# A nanobody against a putative quinol monooxygenase

The surface our nanobody covers is part helix, part strand. It belongs to a putative quinol monooxygenase from Sphingomonadaceae, and it mixes hydrophobic side chains with polar and charged ones.

Here is the target: MPDLQHGSIATLIEFTVDVARLDEFLAYMAEVAPGTRSFAGNLGFWTYADPENPAHVVHHVAWDSLASQLRYMEWRESTGVFDMIRSFIIEGPQLTYWQLTDIY

And here is the starting nanobody: QVQLQESGGGLVQAGGSLRLSCAVSGITVSESGMYWYRQAPGKQRELVAIISTDGRTNYADSAKGRFTISRDNTKNTVYLQMDNLKPEDTAVYYCNALKDFRFYWGQGTQVTVSS

Predicted complex (target, then binder):
């Protein structure tokens, strides 16, 4: 597990994909997610689905800094991955940033 | 057509204050991630401040306690209040928006802090 520290950043991204294309979306994510995990400053990447609607998802991405997260976002835009991800989305995305304050 | 236009830059003495504005058209600031970046000569562009769609703010360490990002949804405008300015704050300041996984950049406004 990556070492989460005080000051680590959690990015939460909530969206709904077209249910007819959900399997295609998941296959695409399996293809691109390793690039996220290997990007400098990444501390983790977890995906969640609404148990009552598997097309409604939250991605939780952990970064050592907000700057690393933003460099990652710029990279993905430049490579066209975000164009492909947008093509699956029917609602959202909603993106929020959280700073880790306490570990118990 | 999305446009971001920064204003409010200029020359200020160390210890002084400036308020930058970013007027946005083509997207709604309350539905976008909004950012201020800066770039000093010869340096990489660096993040200064974020205001998220839910209104929460985050700051780079160099800005904490001195800079405040805010927005006015009725004017579709984002602000950066910069207090206690230092010569190392000298840079071109850029407004940036993230909407639907797409970045939009302004042209930048120069801030120069003299000692």
């Amino acid at each position: 597990m990556p070492d989460l520290q005080h000051g680590s950043i959690a990015t939460l991204i909530e969206f709904t994909v077209d249910v007819a294309r959900l399997d295609e979306f998941l296959a695409y994510m399996a293809e691109v997610a390793p690039g996220t995990r290997s990007f400098a400053g990444n501390l983790g990447f977890w995906t969640y689905a609404d148990p009552e609607n598997p097309a409604h998802v939250v991605h939780h991405v952990a970064w050592d800094s907000l700057a690393s997260q933003l460099r990652y976002m710029e990279w993905r835009e430049s490579t066209g991955v975000f164009d492909m991800i947008r093509s699956f989305i029917i609602e959202g995305p909603q993106l929020t940033y959280w700073q880790l304050t306490d570990i118990y | 057509q999305v446009q971001l236009q920064e204003s409010g830059g200029g020359l200020v003495q160390a210890g002084g204050s400036l308020r930058l504005s970013c007027a946005v058209s083509g997207i709604t600031v309350s539905e976008s991630g909004m950012y201020w970046y800066r770039q000093a000569p010869g340096k990489q562009r660096e993040l200064v401040a974020i205001i998220s769609t839910d209104g929460r703010t985050n700051y780079a360490d160099s800005a904490k306690g001195r800079f405040t990002i805010s927005r006015d949804n009725t004017k579709n405008t984002v602000y950066l209040q910069m207090d206690n300015l230092k010569p190392e704050d000298t840079a071109v300041y850029y407004c940036n928006a993230l909407k639907d996984f797409r970045f939009y950049w302004g042209q930048g406004t120069q801030v120069t802090v003299s000692s």

Nothing here is measured: structures and outcomes alike are computed predictions. Numbering is sequential along each chain, with no antibody scheme. In each round, a script makes substitutions in the current lead, the best binder so far.

## Round 1: Y to S at position 35, S to I at position 52

In CDR1, Y35 rests against target L70 and hydrogen-bonds to target Y97. In CDR2, S52 only grazes target L95 and Y97. This variant's engagement likely fades, so we keep the starting design. No reliable pose emerges, though losing the tyrosine's contacts may contribute.

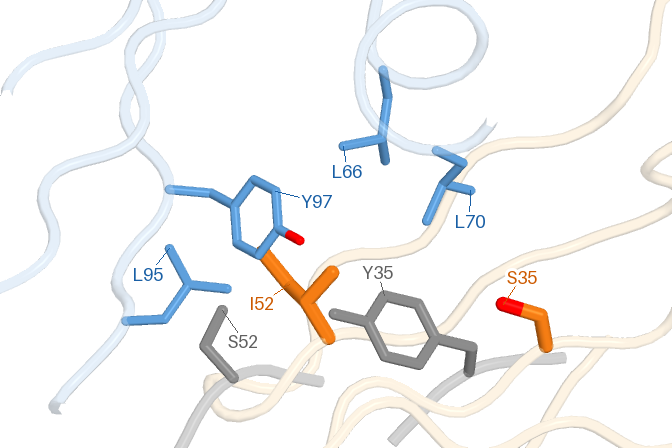
Y to S at position 35 and S to I at position 52, with old side chains gray, new ones orange, and target L70, L95 and Y97 blue. These views use one predicted model apiece and draw its polar contacts as dashes; the discussion ignores those that don't recur across predictions.

## Round 2: D to Y at position 54

D54, in CDR2, lies against target T96. The predicted consequence is that binding worsens. The variant cannot be placed confidently; perhaps the ring is too bulky here.

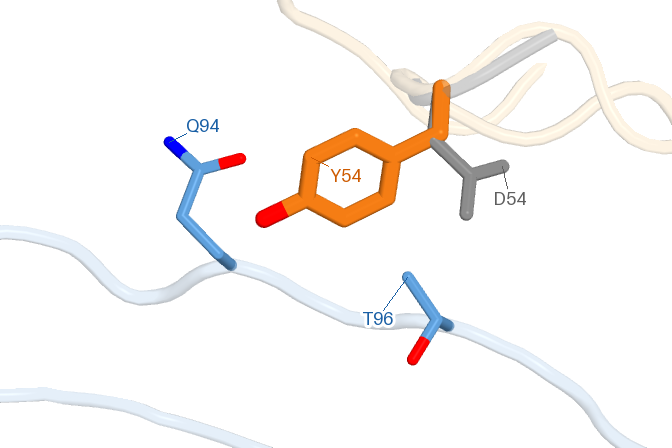
D to Y at position 54, overlaid on the earlier pose, near target Q94 and T96.

## Round 3: Y to L at position 35, F to Y at position 101

Y35 touches target L70 and Y97, while CDR3's F101 nestles among target I13, M73, F82, I85, R86, I89 and P93. The prediction is an affinity loss. The pose is uncertain, but a lost hydrogen bond or a hydroxyl in a greasy pocket could each hurt.

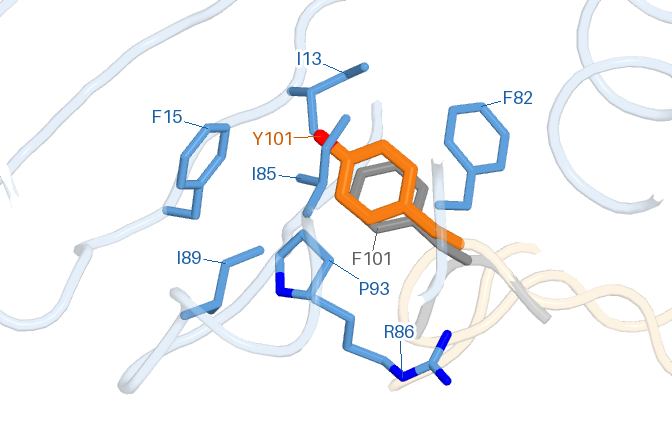
F to Y at position 101, among target F82, I85 and I89.

## Round 4: D to T at position 54, F to N at position 103

D54 meets target T96. In CDR3, F103 covers target M73, E74 and E77, its backbone hydrogen-bonding to the last. Binding-wise, the variant is predicted to be impaired. Without a dependable pose, we can only suspect that asparagine covers the methionine poorly.

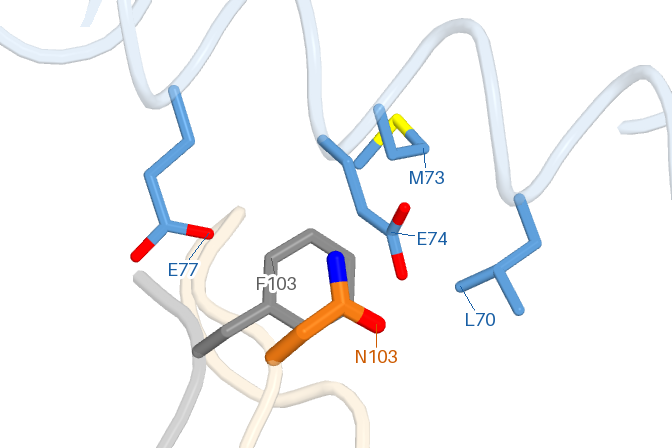
F to N at position 103, beside target M73 and E77.

## Round 5: R to L at position 56, F to E at position 103

CDR2's R56 leans on target W98, and F103 on the target helix bearing E74 and E77. These substitutions reduce predicted affinity. The geometry is unresolved, although glutamate could be repelled by those two acids.

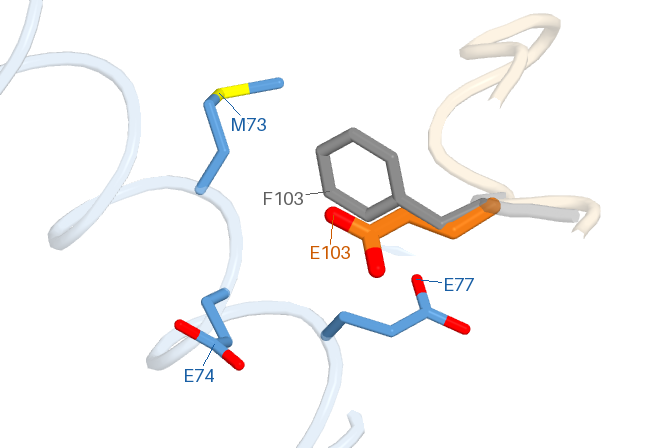
F to E at position 103, near target E74 and E77.

## Round 6: F to M at position 101

Here only F101 changes, in the hydrophobic pocket around target F82. The binder's modelled grip is loosened. No trustworthy pose results, but flexible methionine plausibly fills this pocket less well than a flat ring.

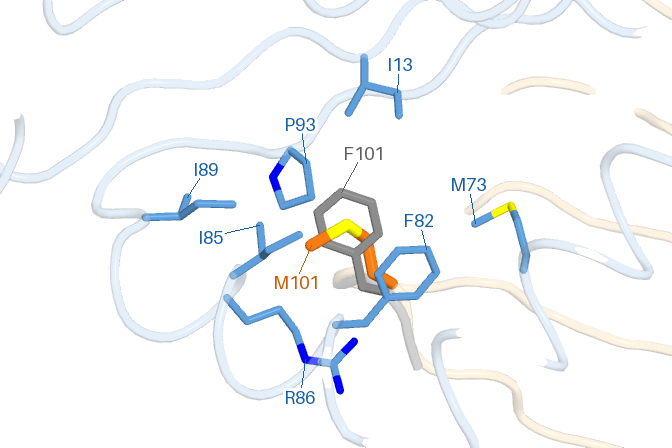
F to M at position 101, among target F82, I85 and P93.

## Round 7: R to M at position 56, D to L at position 100

R56 contacts target W98, and CDR3's D100 makes a backbone hydrogen bond to target R86. Engagement is expected to fade. With the placement in doubt, contacts do not explain why.

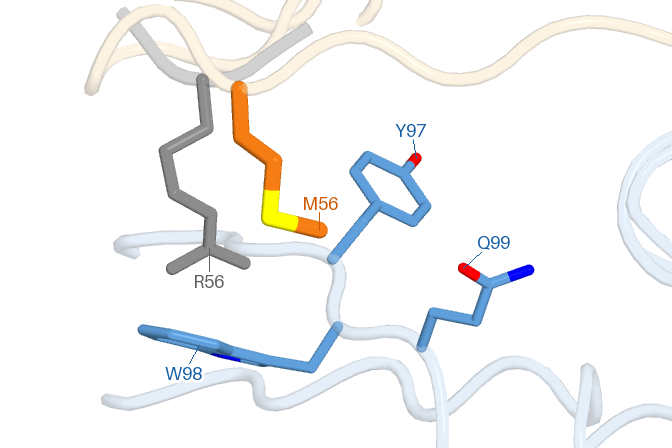
R to M at position 56, beside target W98.

## Round 8: R to I at position 56, L to E at position 98

R56 sits against target W98, while the binder's L98, in CDR3, touches target M73. The computed consequence is worse binding. We get no firm pose, but a charge among hydrophobic neighbours is probably costly.

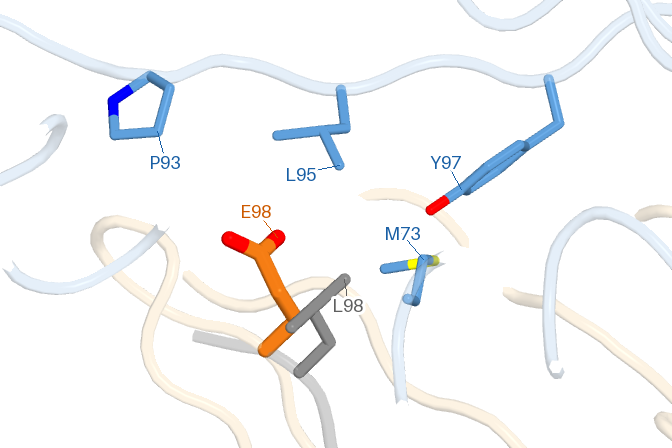
L to E at position 98, near target M73 and L95.

## Round 9: F to L at position 101, F to S at position 103

F101 occupies the target's pocket, and F103 covers target M73. The variant shows a predicted affinity loss, so the starting design remains the current lead. Its pose is unsettled; removing both rings may sacrifice too much hydrophobic contact.

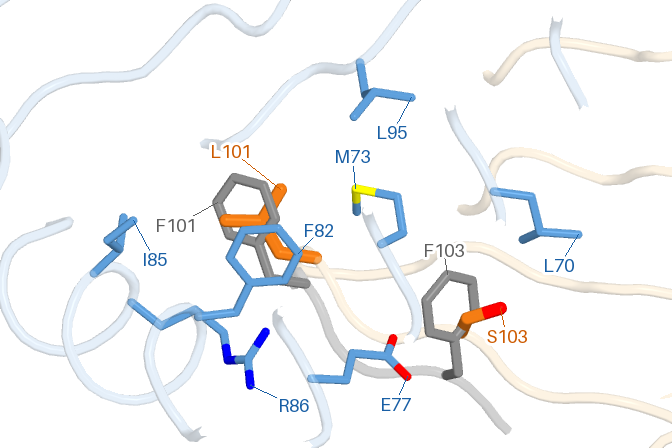
F to L at position 101 and F to S at position 103, near target M73 and F82.

## Round 10: S to D at position 52, L to F at position 98

S52 skims target L95 and Y97, and L98 touches target M73. Binding-wise, the variant is predicted to be greatly improved, and it becomes the current lead.

D52 now contacts target T96 and Y97, hydrogen-bonding to the latter's backbone. F98 reaches target M73, F82 and L95. Binder T53 gains hydrogen bonds to the target's L95 backbone and F101 meets target F15, although R102 loses its salt bridge to target D83. Better strand pairing and fuller packing may both help; we cannot divide the credit.

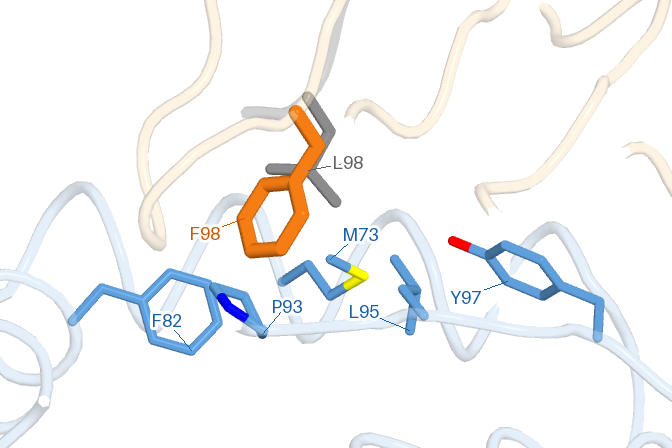
L to F at position 98, among target M73, F82 and L95.

## Round 11: E to W at position 31, F to N at position 103

CDR1's E31 hardly reaches target P93, while F103 lies on target M73 and E77. The substitutions sharply reduce predicted affinity. No credible pose appears, and either the added bulk or the lost ring could be responsible.

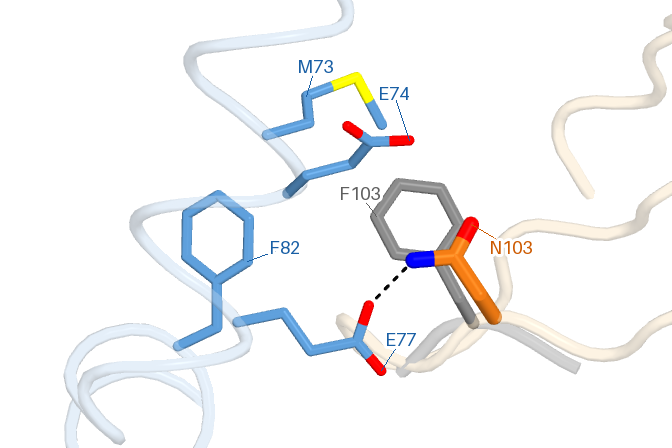
F to N at position 103, beside target M73 and E77.

## Round 12: D to L at position 52, T to S at position 53

D52 hydrogen-bonds to target Y97, and T53 to target Q94 and L95. The modelled grip is greatly loosened. L52 touches only target T96, and S53 makes no lasting contact. Binder Y35 and F103 also lose hydrogen bonds. Leucine's side chain cannot accept a hydrogen bond, and the pair seems to unfasten CDR2 from the strand.

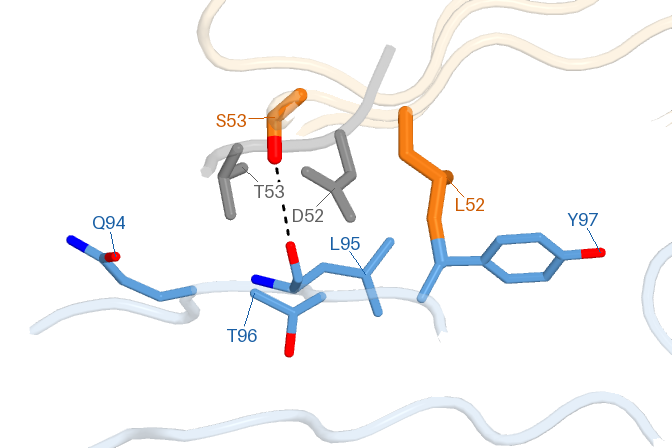
D to L at position 52 and T to S at position 53, along target Q94 through Y97.

## Round 13: D to P at position 52, F to Y at position 103

D52 holds the target's Y97 backbone, and F103 meets target M73 and E77. Engagement is predicted to fade steeply. The pose is unreliable, but proline would forfeit that side-chain bond and might distort the loop.

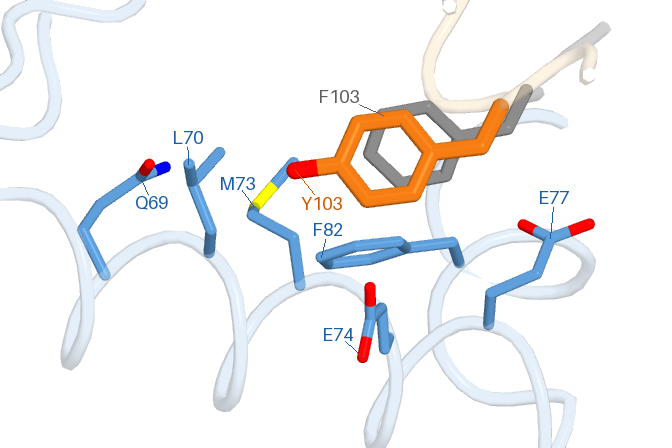
F to Y at position 103, near target M73 and E77.

## Round 14: E to S at position 31, D to K at position 52

E31 brushes target P93, while D52 fits against target T96 and Y97. The expected consequence is much worse binding. No clear placement emerges; long, positive lysine is probably a poor stand-in for a short hydrogen-bond acceptor.

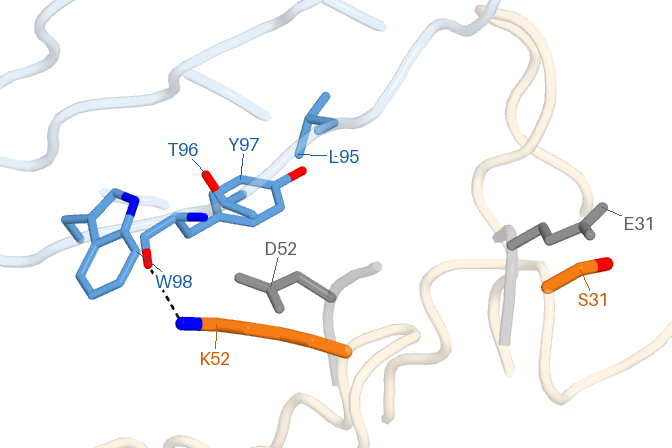
E to S at position 31 and D to K at position 52, with target T96 and Y97.

## Round 15: N to L at position 58

N58, in CDR2, makes only glancing contact with target L66 and Y97. The prediction is an affinity gain, and this becomes the current lead. L58 settles against target Y97, and D100 against target R86, while Y35 leaves target L70 and F103 loses its hydrogen bond. Leucine likely suits this hydrophobic patch better than an amide does.

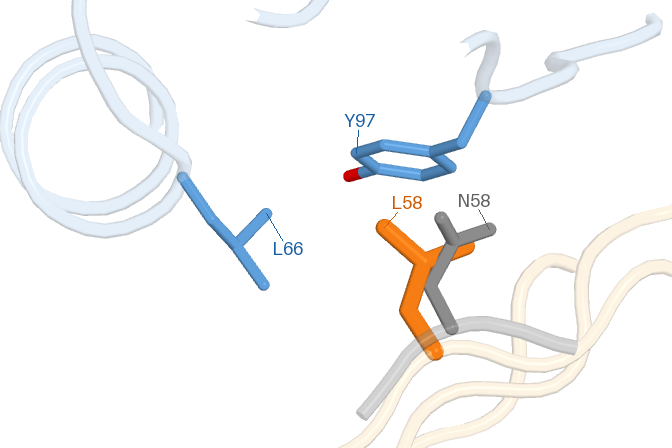
N to L at position 58, beside target L66 and Y97.

## Round 16: G to V at position 33, R to K at position 56

CDR1's G33 has no stable contact, and R56 rests on target W98. Binding-wise, the variant is computed to be improved, and both substitutions join the current lead. V33 reaches target L95 and K56 keeps target W98, while D100 slips from target R86 and F101 from target I13. Valine may fill a gap, but its effect is not isolated.

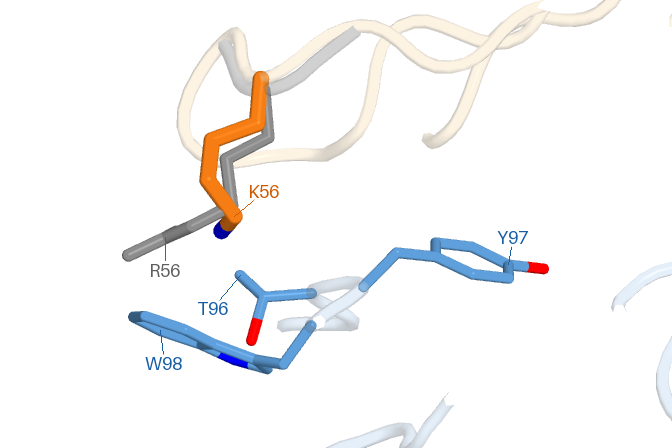
R to K at position 56, beside target W98.

## Round 17: D to Q at position 52, F to I at position 101

D52 bonds to the target's Y97 backbone, and F101 sits among target F15, F82, I85, I89 and P93. The substitutions greatly reduce predicted affinity. Q52 keeps that bond, but T53 loses its bonds to target L95, and I101 misses target F15 and I85. A shifted CDR2 and an underfilled pocket could both contribute.

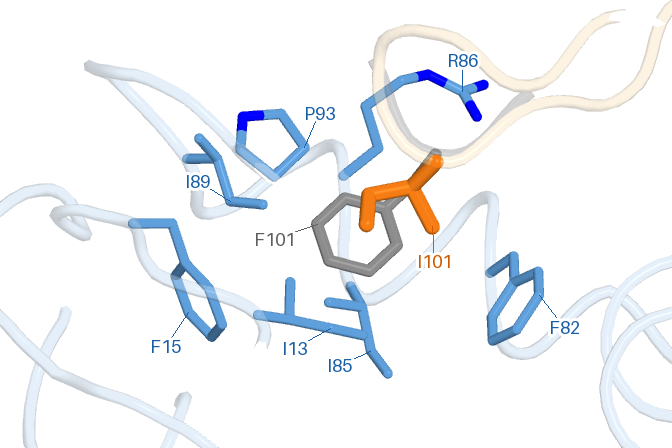
F to I at position 101, among target F15, F82 and I85.

## Round 18: D to Q at position 52, F to S at position 103

D52 engages target T96 and Y97, and F103 covers target M73 and E77. The modelled grip is loosened considerably. Q52 again bonds to target Y97 while T53 lets go of target L95, suggesting that the longer side chain displaces its neighbour. S103 makes a backbone hydrogen bond to target E77 but loses the ring's packing.

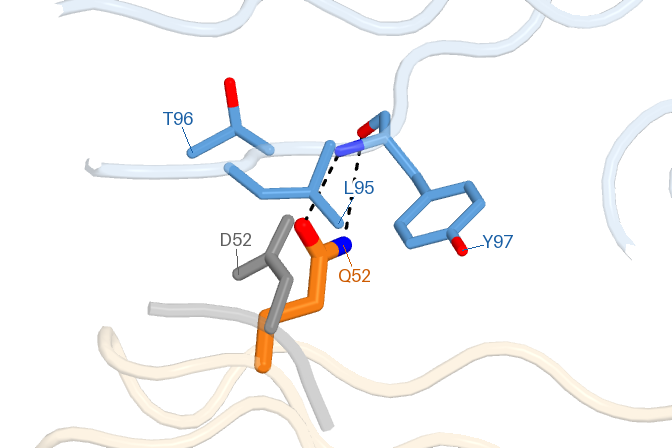
D to Q at position 52, along target L95, T96 and Y97.

## Round 19: K to G at position 56

K56 lies against target W98. Engagement is predicted to remain about steady, and the current lead keeps its lysine. G56 has no persistent contact, so that packing appears dispensable.

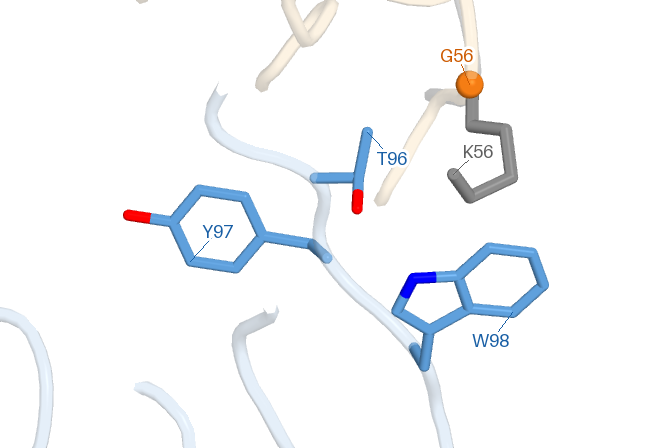
K to G at position 56, beside target W98.

## What this target wants

The best design comes from round 16 and is predicted to bind far better than the start. It carries G to V at position 33, S to D at position 52, R to K at position 56, N to L at position 58 and L to F at position 98.

Here is its sequence: QVQLQESGGGLVQAGGSLRLSCAVSGITVSESVMYWYRQAPGKQRELVAIIDTDGKTLYADSAKGRFTISRDNTKNTVYLQMDNLKPEDTAVYYCNAFKDFRFYWGQGTQVTVSS

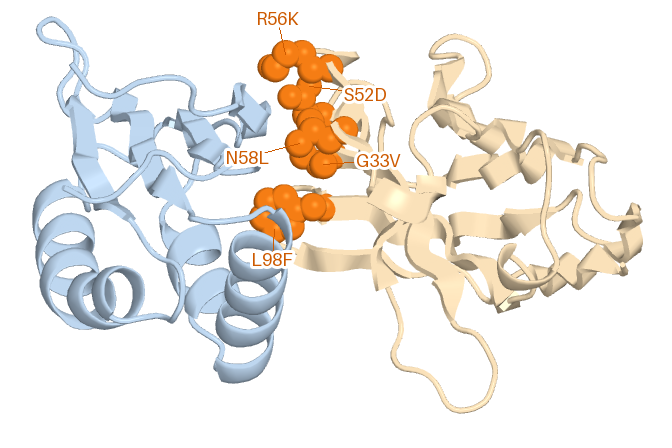
The final complex, with the target pale blue, the binder pale orange and the substituted side chains as orange spheres.

Along the target strand from Q94 to Y97, the predictions favor short polar side chains, the binder's D52 and T53, hydrogen-bonding to the backbone. Around target L66, L70 and Y97, they favor hydrophobic cover from binder L47, I50 and L58, with a hydrogen bond from Y35. Between strand and helices, they favor phenylalanines at binder positions 98, 101 and 103, with V33 nearby. Position 56 seems to matter little.

The predictions argue against tyrosine at binder position 54 and methionine at 101, each tested alone. Replacing D52, Y35 or F103, or placing an acid at 98, also looks unfavorable, although that evidence comes only from paired substitutions.